# Nanobody variants against putative oocyte-secreted protein 1 homolog

Target, putative oocyte-secreted protein 1 homolog (Eutheria): MKTILGFKGLFYLHSLIWTCAGDWSAIQVHCTQFWFFARIKPTIFYNLYVNPDEVFLGDGCHVTHVLPNVYYEFFYHPHDCGIVTQPLQEVLLLKTKIRYISRDSTVRSEMPLSCVVHKQKCQ

Starting nanobody, numbered sequentially along the chain: EVQLVESGGGLVQPGRSLTLSCAASGSTSSNVVMGWYRQAPGKQRELVAAIYRTRTLYADSVKGRFTISRDNAKNSIYLQMNSLRPEDTALYYCAREPETPFEEIYWGQGTQVTVSS

In silico complex, binder last:
């Protein structure tokens, strides 16, 4: 499954095939320069119901909180989990991914995540 | 609107302990990130500790010496500071982090901790 629409379209579609087999409405992301938070539903990847031990943030960080059958949460320092920090003018962009790695099969999926940190200007 | 009031700061000798308290006037349930930050003269404000649900995060410089905790019944968080060093001297702030990207951090007024002979 591949469509050539230009180099940026090709790259994005390549990433989406690997990482965007999921439902964007099933994820919430919040961050500061000091912590990164993500909350996902177990149905984040289409046609999958993920278990908490099969889903990871970035380079292998485990779920930090489970509300059974409702959502899983990740709460980590922005320098953990292989999260990439990219300074942009007046904001910081934190980039990472949610990874599904099946315990019982070779099934894998990824969903890219980003979070914009607005720098504090008062106090 | 949330107001945060810190207390428990003071002047102490190196090696001693202090407990900081932060009382909140609004809801600070375990589903909200709360934290302690500090700012020494001439330095940027830095995270000391954060708590979300039962998970805690610490700056490397305070791991093993400081402990953050939350009492939801009292709508309060605490910072137990053991084995204090002169480098811990700073104005310490309680913070309630945003629940959404459109909210701002709520900061307290700060409580001074001074560690010196």
């Amino acid at each position: 499954m591949k469509t050539i629409l230009g180099f940026k379209g090709l790259f994005y579609l390549h990433s989406l095939i690997w990482t965007c087999a999921g439902d964007w409405s099933a994820i919430q992301v919040h961050c500061t320069q000091f912590w990164f938070f993500a909350r996902i539903k177990p149905t984040i990847f289409y046609n999958l119901y993920v278990n908490p031990d099969e889903v990871f943030l970035g380079d292998g960080c485990h779920v930090t909180h489970v509300l059974p059958n409702v959502y899983y949460e990740f709460f980590y320092h922005p320098h953990d989990c292989g999260i990439v920090t990219q300074p942009l003018q007046e904001v910081l962009l934190l980039k990472t991914k949610i990874r599904y790695i099946s315990r019982d099969s070779t099934v894998r999926s990824e969903m890219p995540l980003s979070c914009v940190v607005h720098k504090q200007k008062c106090q | 609107e949330v107001q945060l009031v810190e207390s428990g700061g003071g002047l102490v000798q190196p090696g001693r302990s202090l407990t900081l308290s932060c009382a909140a006037s609004g809801s600070t349930s375990s589903n909200v990130v709360m934290g302690w930050y500090r700012q020494a003269p001439g330095k940027q404000r830095e995270l000391v500790a954060a708590i979300y649900r039962t998970r805690t995060l610490y700056a490397d410089s305070v791991k093993g010496r400081f402990t953050i905790s939350r009492d939801n019944a009292k709508n309060s968080i605490y910072l137990q500071m053991n084995s204090l060093r002169p480098e811990d001297t700073a104005l310490y702030y309680c913070a309630r982090e945003p629940e959404t990207p459109f909210e701002e951090i709520y900061w307290g007024q700060g409580t001074q901790v001074t560690v010196s002979s």

Nothing here is measured: all structures and effects on binding are a model's predictions.

## Leu57Asp + Glu97Asp

The binder's Leu57 (CDR2) rests against target Phe75 and Tyr76, while its Glu97 (CDR3) hydrogen-bonds to target Trp35. What if both become aspartate?

Result: Predicted binding is greatly reduced, and the model cannot place the nanobody reliably. A charge against aromatic rings and a shorter reach at 97 may both contribute. The starting design remains the current lead.

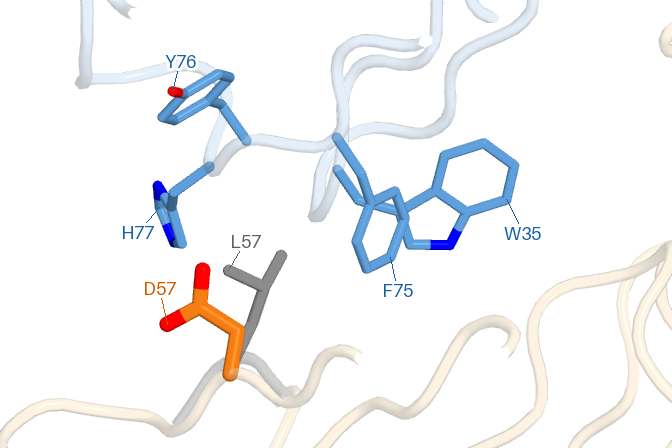
Leu57Asp overlaid on the earlier complex near target Trp35, Phe75 and Tyr76, with the old side chain gray, the new orange and target residues blue. Only one of the repeated predictions is pictured each time, with dashes for its possible hydrogen bonds; the text follows the consensus of the predictions, so the two can differ.

## Arg55Trp + Pro98Met

Arg55 (CDR2) lies against target Thr64, Phe75 and Tyr76 and hydrogen-bonds to the Phe75 backbone, while Pro98 (CDR3) has no lasting contact. How do tryptophan and methionine compare?

Result: Predicted binding is essentially unchanged, and the current lead stays. Trp55 contacts only Thr64, bonding to its backbone, while Met98 reaches target His30, Trp35 and Phe37. Gains may offset losses.

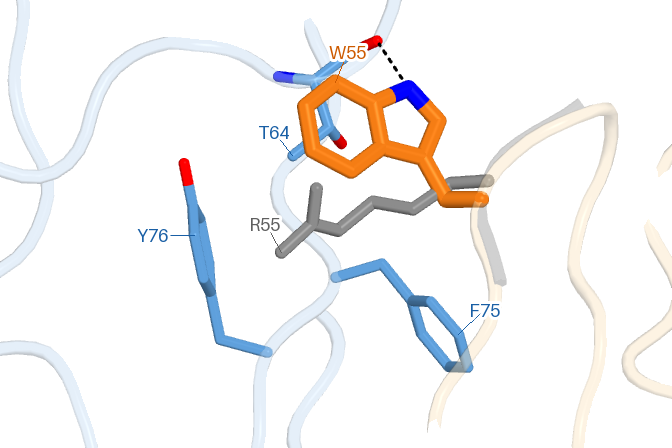
Arg55Trp beside target Thr64, Phe75 and Tyr76.

## Ala50Met + Arg53His

In CDR2, Ala50 grazes target Phe75, while Arg53 contacts target His65, hydrogen-bonds to Tyr71 and forms a salt bridge with Glu73. What do methionine and histidine do here?

Result: This mutant has reduced predicted binding. Met50 meets target Trp35, but His53 keeps only the His65 contact. Losing the salt bridge is a likely cost.

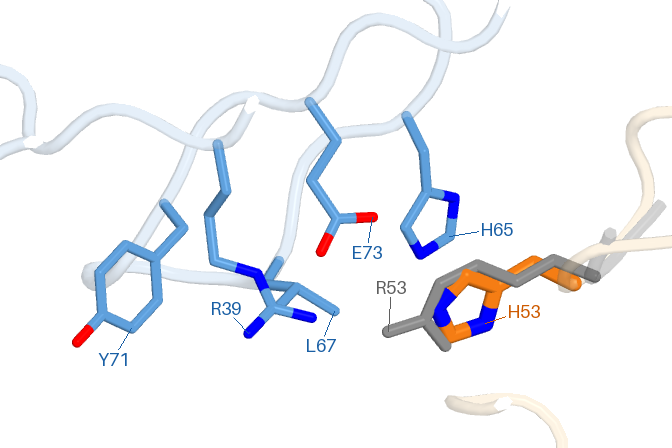
Arg53His beside target His65, Tyr71 and Glu73.

## Val33Ala + Pro101Asn

Val33 (CDR1) nestles against target Trp35 and Phe75, and Pro101 (CDR3) brushes target His30. What follows from alanine and asparagine?

Result: Predicted binding is sharply reduced, with no dependable binding arrangement. Alanine may underfill the space by the rings, though either replacement could be responsible.

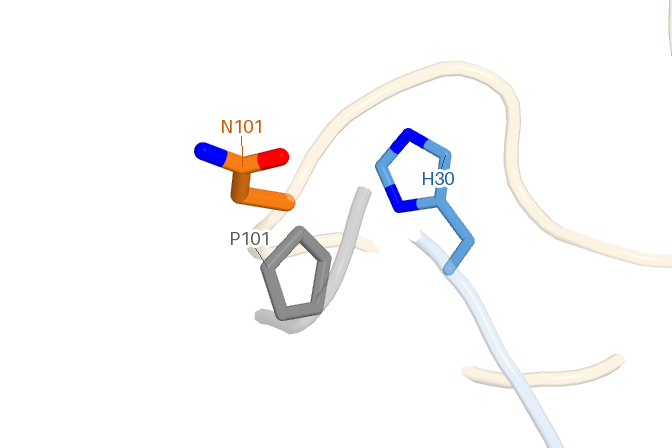
Pro101Asn overlaid on the earlier complex near target His30.

## Thr100Leu + Phe102Ser

In CDR3, Thr100 skims target His30 and Phe102 has no regular partner. Do leucine and serine make a difference?

Result: Predicted binding is improved, and this mutant becomes the current lead. Neither new residue holds a consistent contact, so the contacts leave the gain unexplained.

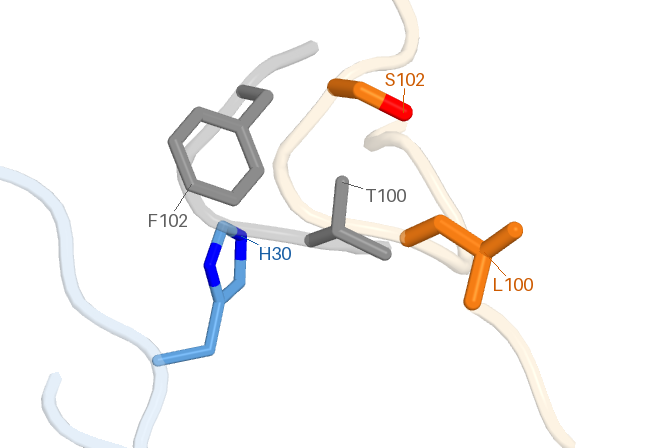
Thr100Leu + Phe102Ser with target His30.

## Arg55Trp + Leu57Val

Binder Arg55 and Leu57 both lean on target Phe75 and Tyr76. How does tryptophan fare alongside valine?

Result: Predicted binding is greatly reduced, and no reliable complex emerges. Since Trp55 is tolerated earlier, the shorter valine is suspect, although that earlier mutant also carries Met98.

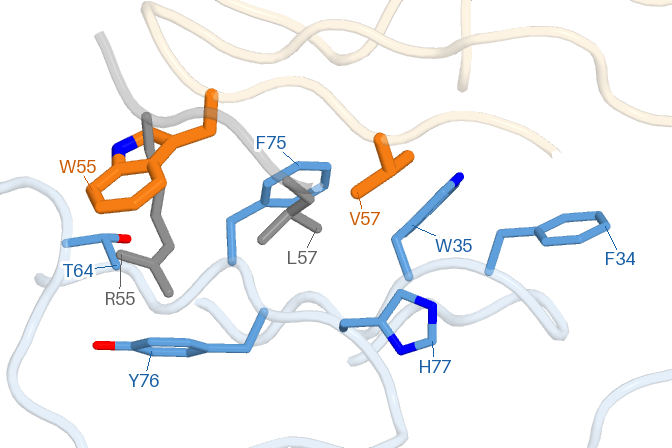
Arg55Trp + Leu57Val with target Thr64, Phe75 and Tyr76.

## Arg53Lys + Pro101Gly

Binder Arg53 pairs with target Glu73 and touches His65, close to the target's positive Arg39. Binder Pro101 grazes target His30. What about lysine and glycine?

Result: The pair improves predicted binding and is carried forward. Lys53 keeps the salt bridge and adds a hydrogen bond to His65, while Gly101 still grazes His30. The new bond, less repulsion or a freer loop could contribute.

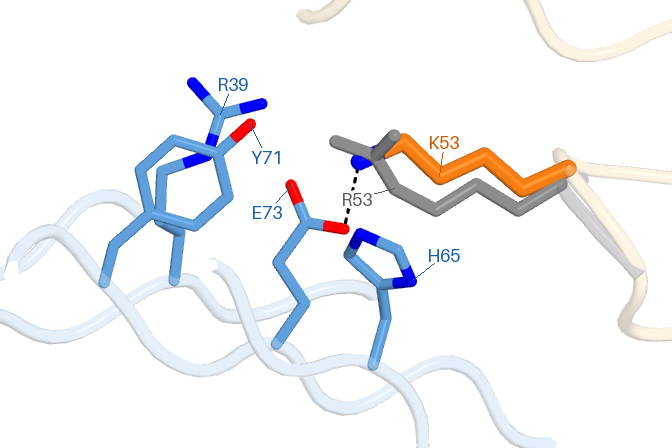
Arg53Lys with target Arg39, His65 and Glu73.

## Tyr52Phe + Lys53Arg

Tyr52 (CDR2) sits against target Phe37 and Phe75 and hydrogen-bonds to Glu73, which also pairs with binder Lys53. What if the hydroxyl goes and arginine returns?

Result: Predicted binding is reduced. Phe52 keeps the aromatic contacts but loses Glu73. Arg53 retains the salt bridge, lacks the His65 hydrogen bond and lies near target Arg39. Poorer polar pairing probably explains the drop.

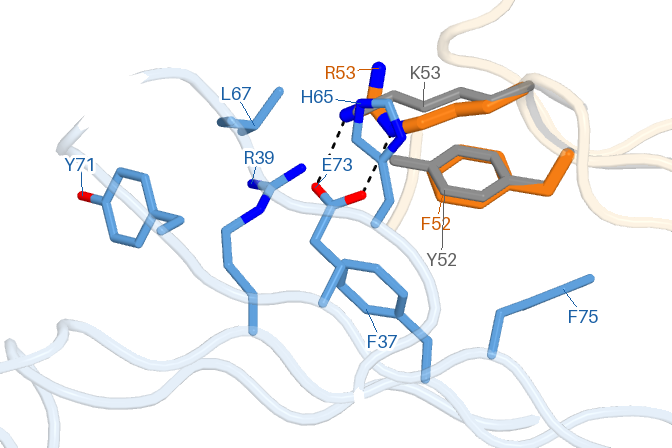
Tyr52Phe + Lys53Arg with target Phe37, Arg39, His65 and Glu73.

## Val33Trp + Arg55Phe

Binder Val33 and Arg55 both touch target Phe75. What happens with aromatic rings at both positions?

Result: Predicted binding is much reduced, leaving the nanobody's placement uncertain. Tryptophan may be too bulky, and phenylalanine's side chain cannot supply arginine's hydrogen bond.

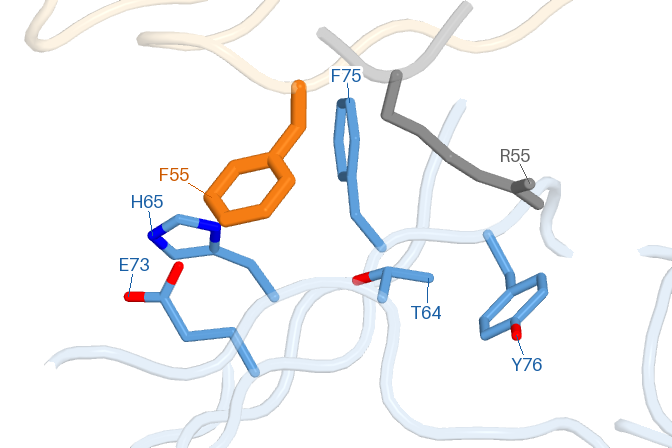
Arg55Phe with target Thr64, Phe75 and Tyr76.

## Glu99Val + Leu100Thr

In the current lead's CDR3, Glu99 has no stable contact and Leu100 rests on target Phe37. How do valine and threonine compare?

Result: Predicted binding is greatly improved, making this the current lead. Val99 takes over Phe37, while Thr100 skims target His30. Hydrogen bonds also appear from binder Asn31 to target Arg39 and from binder Glu97 to target Trp35. A compact nonpolar residue plausibly suits this aromatic surface better than an acid.

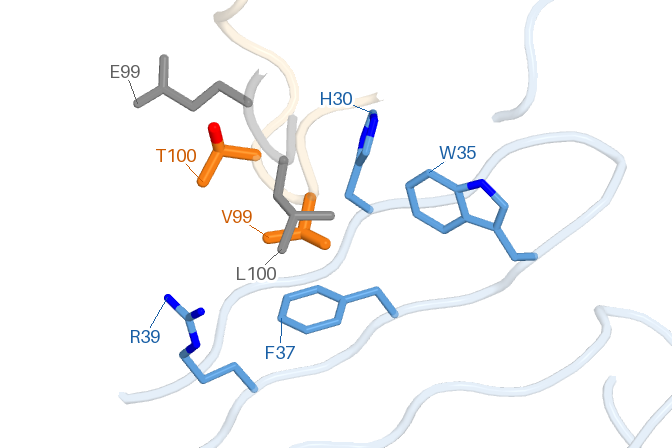
Glu99Val + Leu100Thr with target His30, Trp35, Phe37 and Arg39.

## Leu57Tyr + Gly101Leu

Binder Leu57 now spans target Phe75, Tyr76 and His77, and binder Gly101 brushes target His30. What does enlarging both do?

Result: It strongly reduces predicted binding. Leu101 contacts His30, but Tyr57 keeps only His77. Despite new contacts elsewhere, binder Tyr52, Tyr58 and Glu97 lose hydrogen bonds, suggesting that the bulk disturbs the fit.

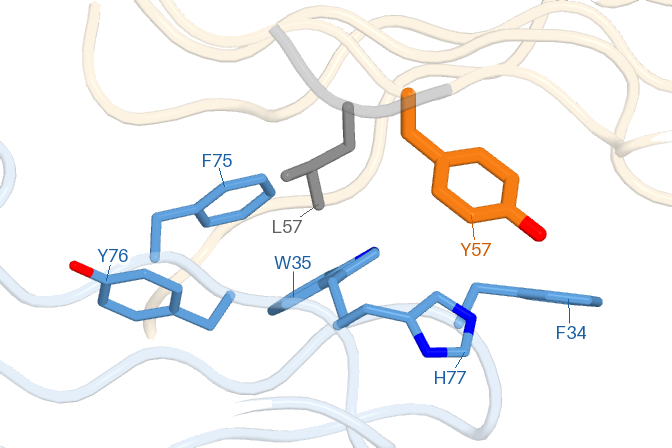
Leu57Tyr with target Phe75, Tyr76 and His77.

## Tyr52Asn + Arg55Ser

Binder Tyr52 hydrogen-bonds to target Arg39 and Glu73, and binder Arg55 to the target's Phe75 backbone. How do smaller polar residues perform?

Result: Predicted binding is greatly reduced. Both new residues touch only Phe75, the nanobody shifts, and its Lys53 loses the salt bridge. The short side chains probably cannot span this surface.

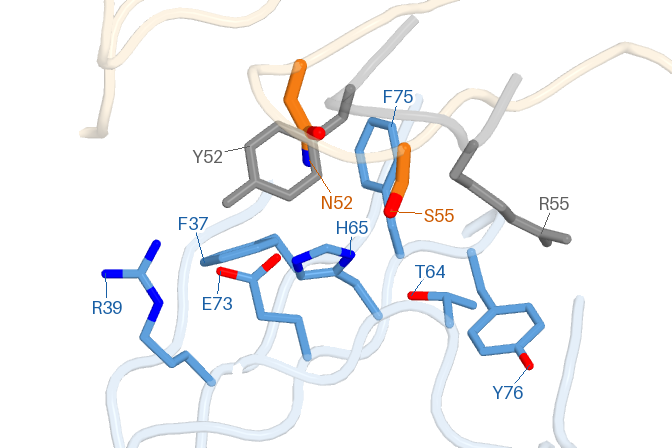
Tyr52Asn + Arg55Ser with target Arg39, Glu73 and Phe75.

## Arg55Phe + Pro98Ile

Binder Arg55 covers target Thr64, Phe75 and Tyr76, while binder Pro98 lightly meets target His30 and Trp35. What do two hydrophobic replacements bring?

Result: A large reduction in predicted binding follows. Phe55 retains only Thr64, Ile98 adds no contact, and the hold on target His77 is lost. Unlike Met98 earlier, isoleucine may offer too little compensation.

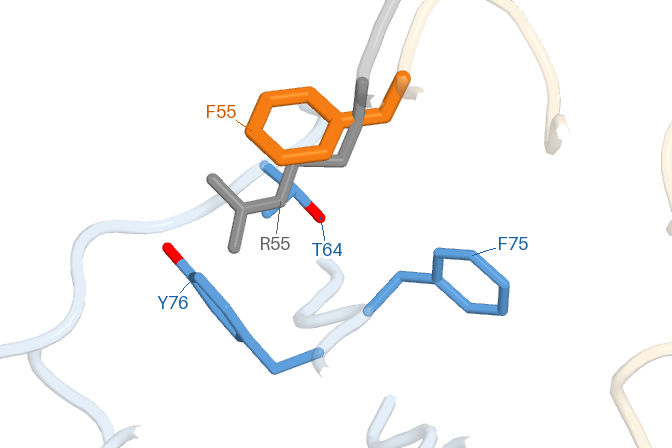
Arg55Phe beside target Thr64, Phe75 and Tyr76.

## Lys53His + Val99Trp

Binder Lys53 pairs with target Glu73, and binder Val99 rests on target Phe37. What if histidine and tryptophan take their places?

Result: Predicted binding is sharply reduced. Trp99 reaches target Gln28, His30, Phe37 and Arg39, but the salt bridge and binder Asn31's hydrogen bond disappear. Wider contact apparently cannot replace those polar links.

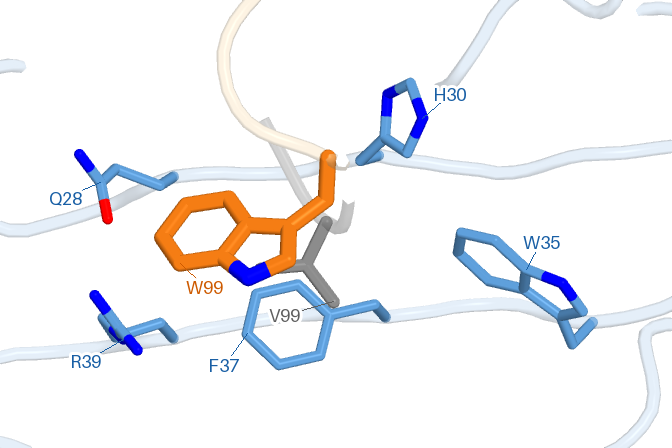
Val99Trp with target Gln28, His30, Phe37 and Arg39.

## Val33Ala + Val99Arg

These two binder valines cover target Trp35, Phe75 and Phe37 between them. What comes of shrinking one and charging the other?

Result: Predicted binding is greatly reduced, with no trustworthy docking. Both replacements may weaken nonpolar packing.

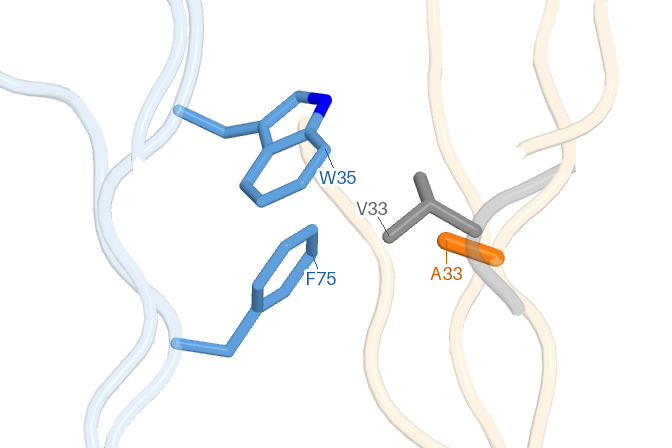
Val33Ala overlaid on the earlier complex near target Trp35 and Phe75.

## Asn31Asp + Gly101Asn

Asn31 (CDR1) hydrogen-bonds to target Arg39, and binder Gly101 grazes target His30. Do aspartate and asparagine alter the picture?

Result: Predicted binding is about the same, so the current lead stands. Asn101 hydrogen-bonds to His30. Asp31 forms a salt bridge with Arg39 but sits near target Glu73, whose repulsion may cancel the gains.

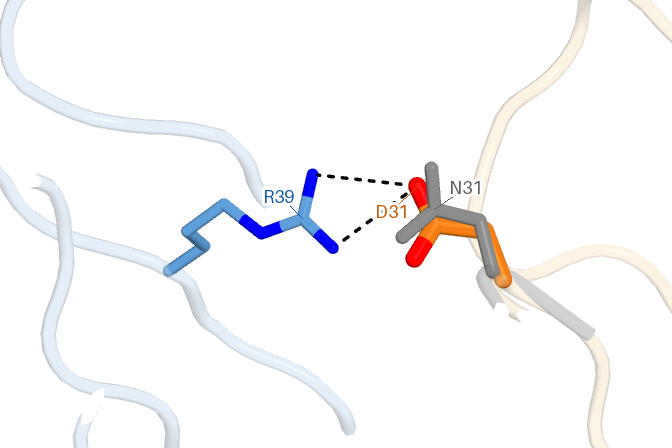
Asn31Asp with target Arg39.

## Val33Arg + Ala50Tyr

Binder Val33 contacts target Trp35 and Phe75, and binder Ala50 just reaches Phe75. How do larger side chains fare?

Result: Predicted binding is heavily reduced, and the model finds no convincing placement. Crowding and a buried charge are plausible causes.

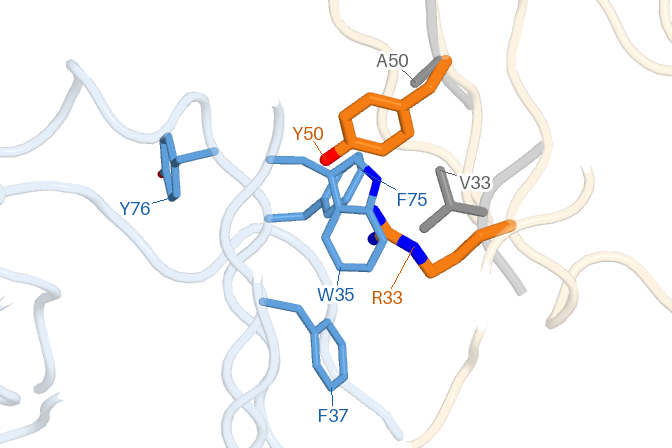
Val33Arg + Ala50Tyr overlaid on the earlier complex near target Trp35 and Phe75.

## Val33Ala + Arg55Phe

Binder Val33 touches target Trp35 and Phe75, and binder Arg55 bonds to the Phe75 backbone. What does pairing alanine with phenylalanine do?

Result: This mutant shows greatly reduced predicted binding. Ala33 loses Trp35, Phe55 keeps arginine's neighbours without the hydrogen bond, and contact with target His77 lapses. These losses probably add up.

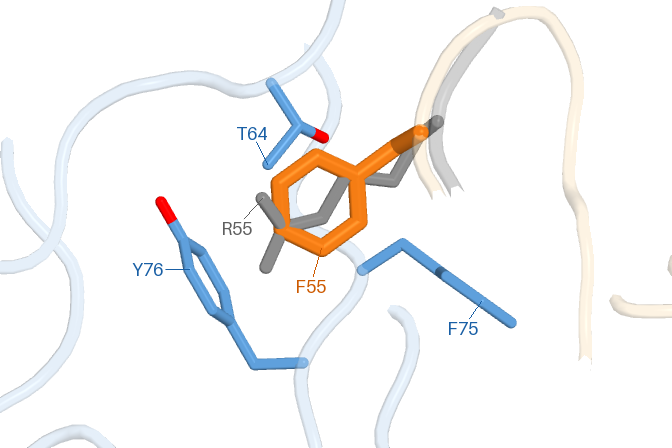
Arg55Phe near target Thr64, Phe75 and Tyr76.

## Arg53Lys + Glu99Val + Pro101Gly + Phe102Ser

The best design carries these replacements, with position 100 back at threonine. Its predicted binding is greatly improved over the start.

Final sequence: EVQLVESGGGLVQPGRSLTLSCAASGSTSSNVVMGWYRQAPGKQRELVAAIYKTRTLYADSVKGRFTISRDNAKNSIYLQMNSLRPEDTALYYCAREPVTGSEEIYWGQGTQVTVSS

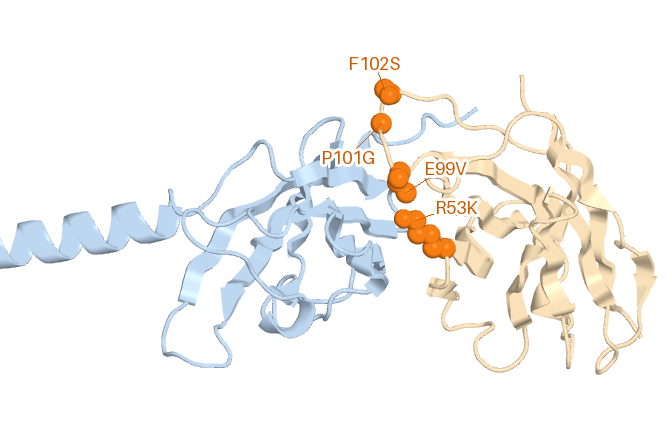
The final complex, with the target pale blue, the binder pale orange and side chains that differ from the start as orange spheres.

What does this target want from a binder? The predictions favor modest nonpolar side chains against its aromatic strands: binder Val33 on Trp35 and Phe75, Leu57 on Phe75 and Tyr76, and Val99 on Phe37. Framework Tyr37 and Leu47 cover the target's Phe34.

They also favor polar links around that patch. Binder Tyr52 offers a ring for packing and a hydroxyl for target Arg39 and Glu73, while binder Lys53 supplies a positive partner for Glu73. Binder Asn31, Arg55 and Glu97 hydrogen-bond to target Arg39, the Phe75 backbone and Trp35, respectively.

Because replacements come in pairs, individual effects are inferred. Still, the predictions argue against resizing or charging binder positions 33 and 57, enlarging 50, removing the hydroxyl at 52, or placing histidine at 53, phenylalanine or serine at 55, or tryptophan or arginine at 99.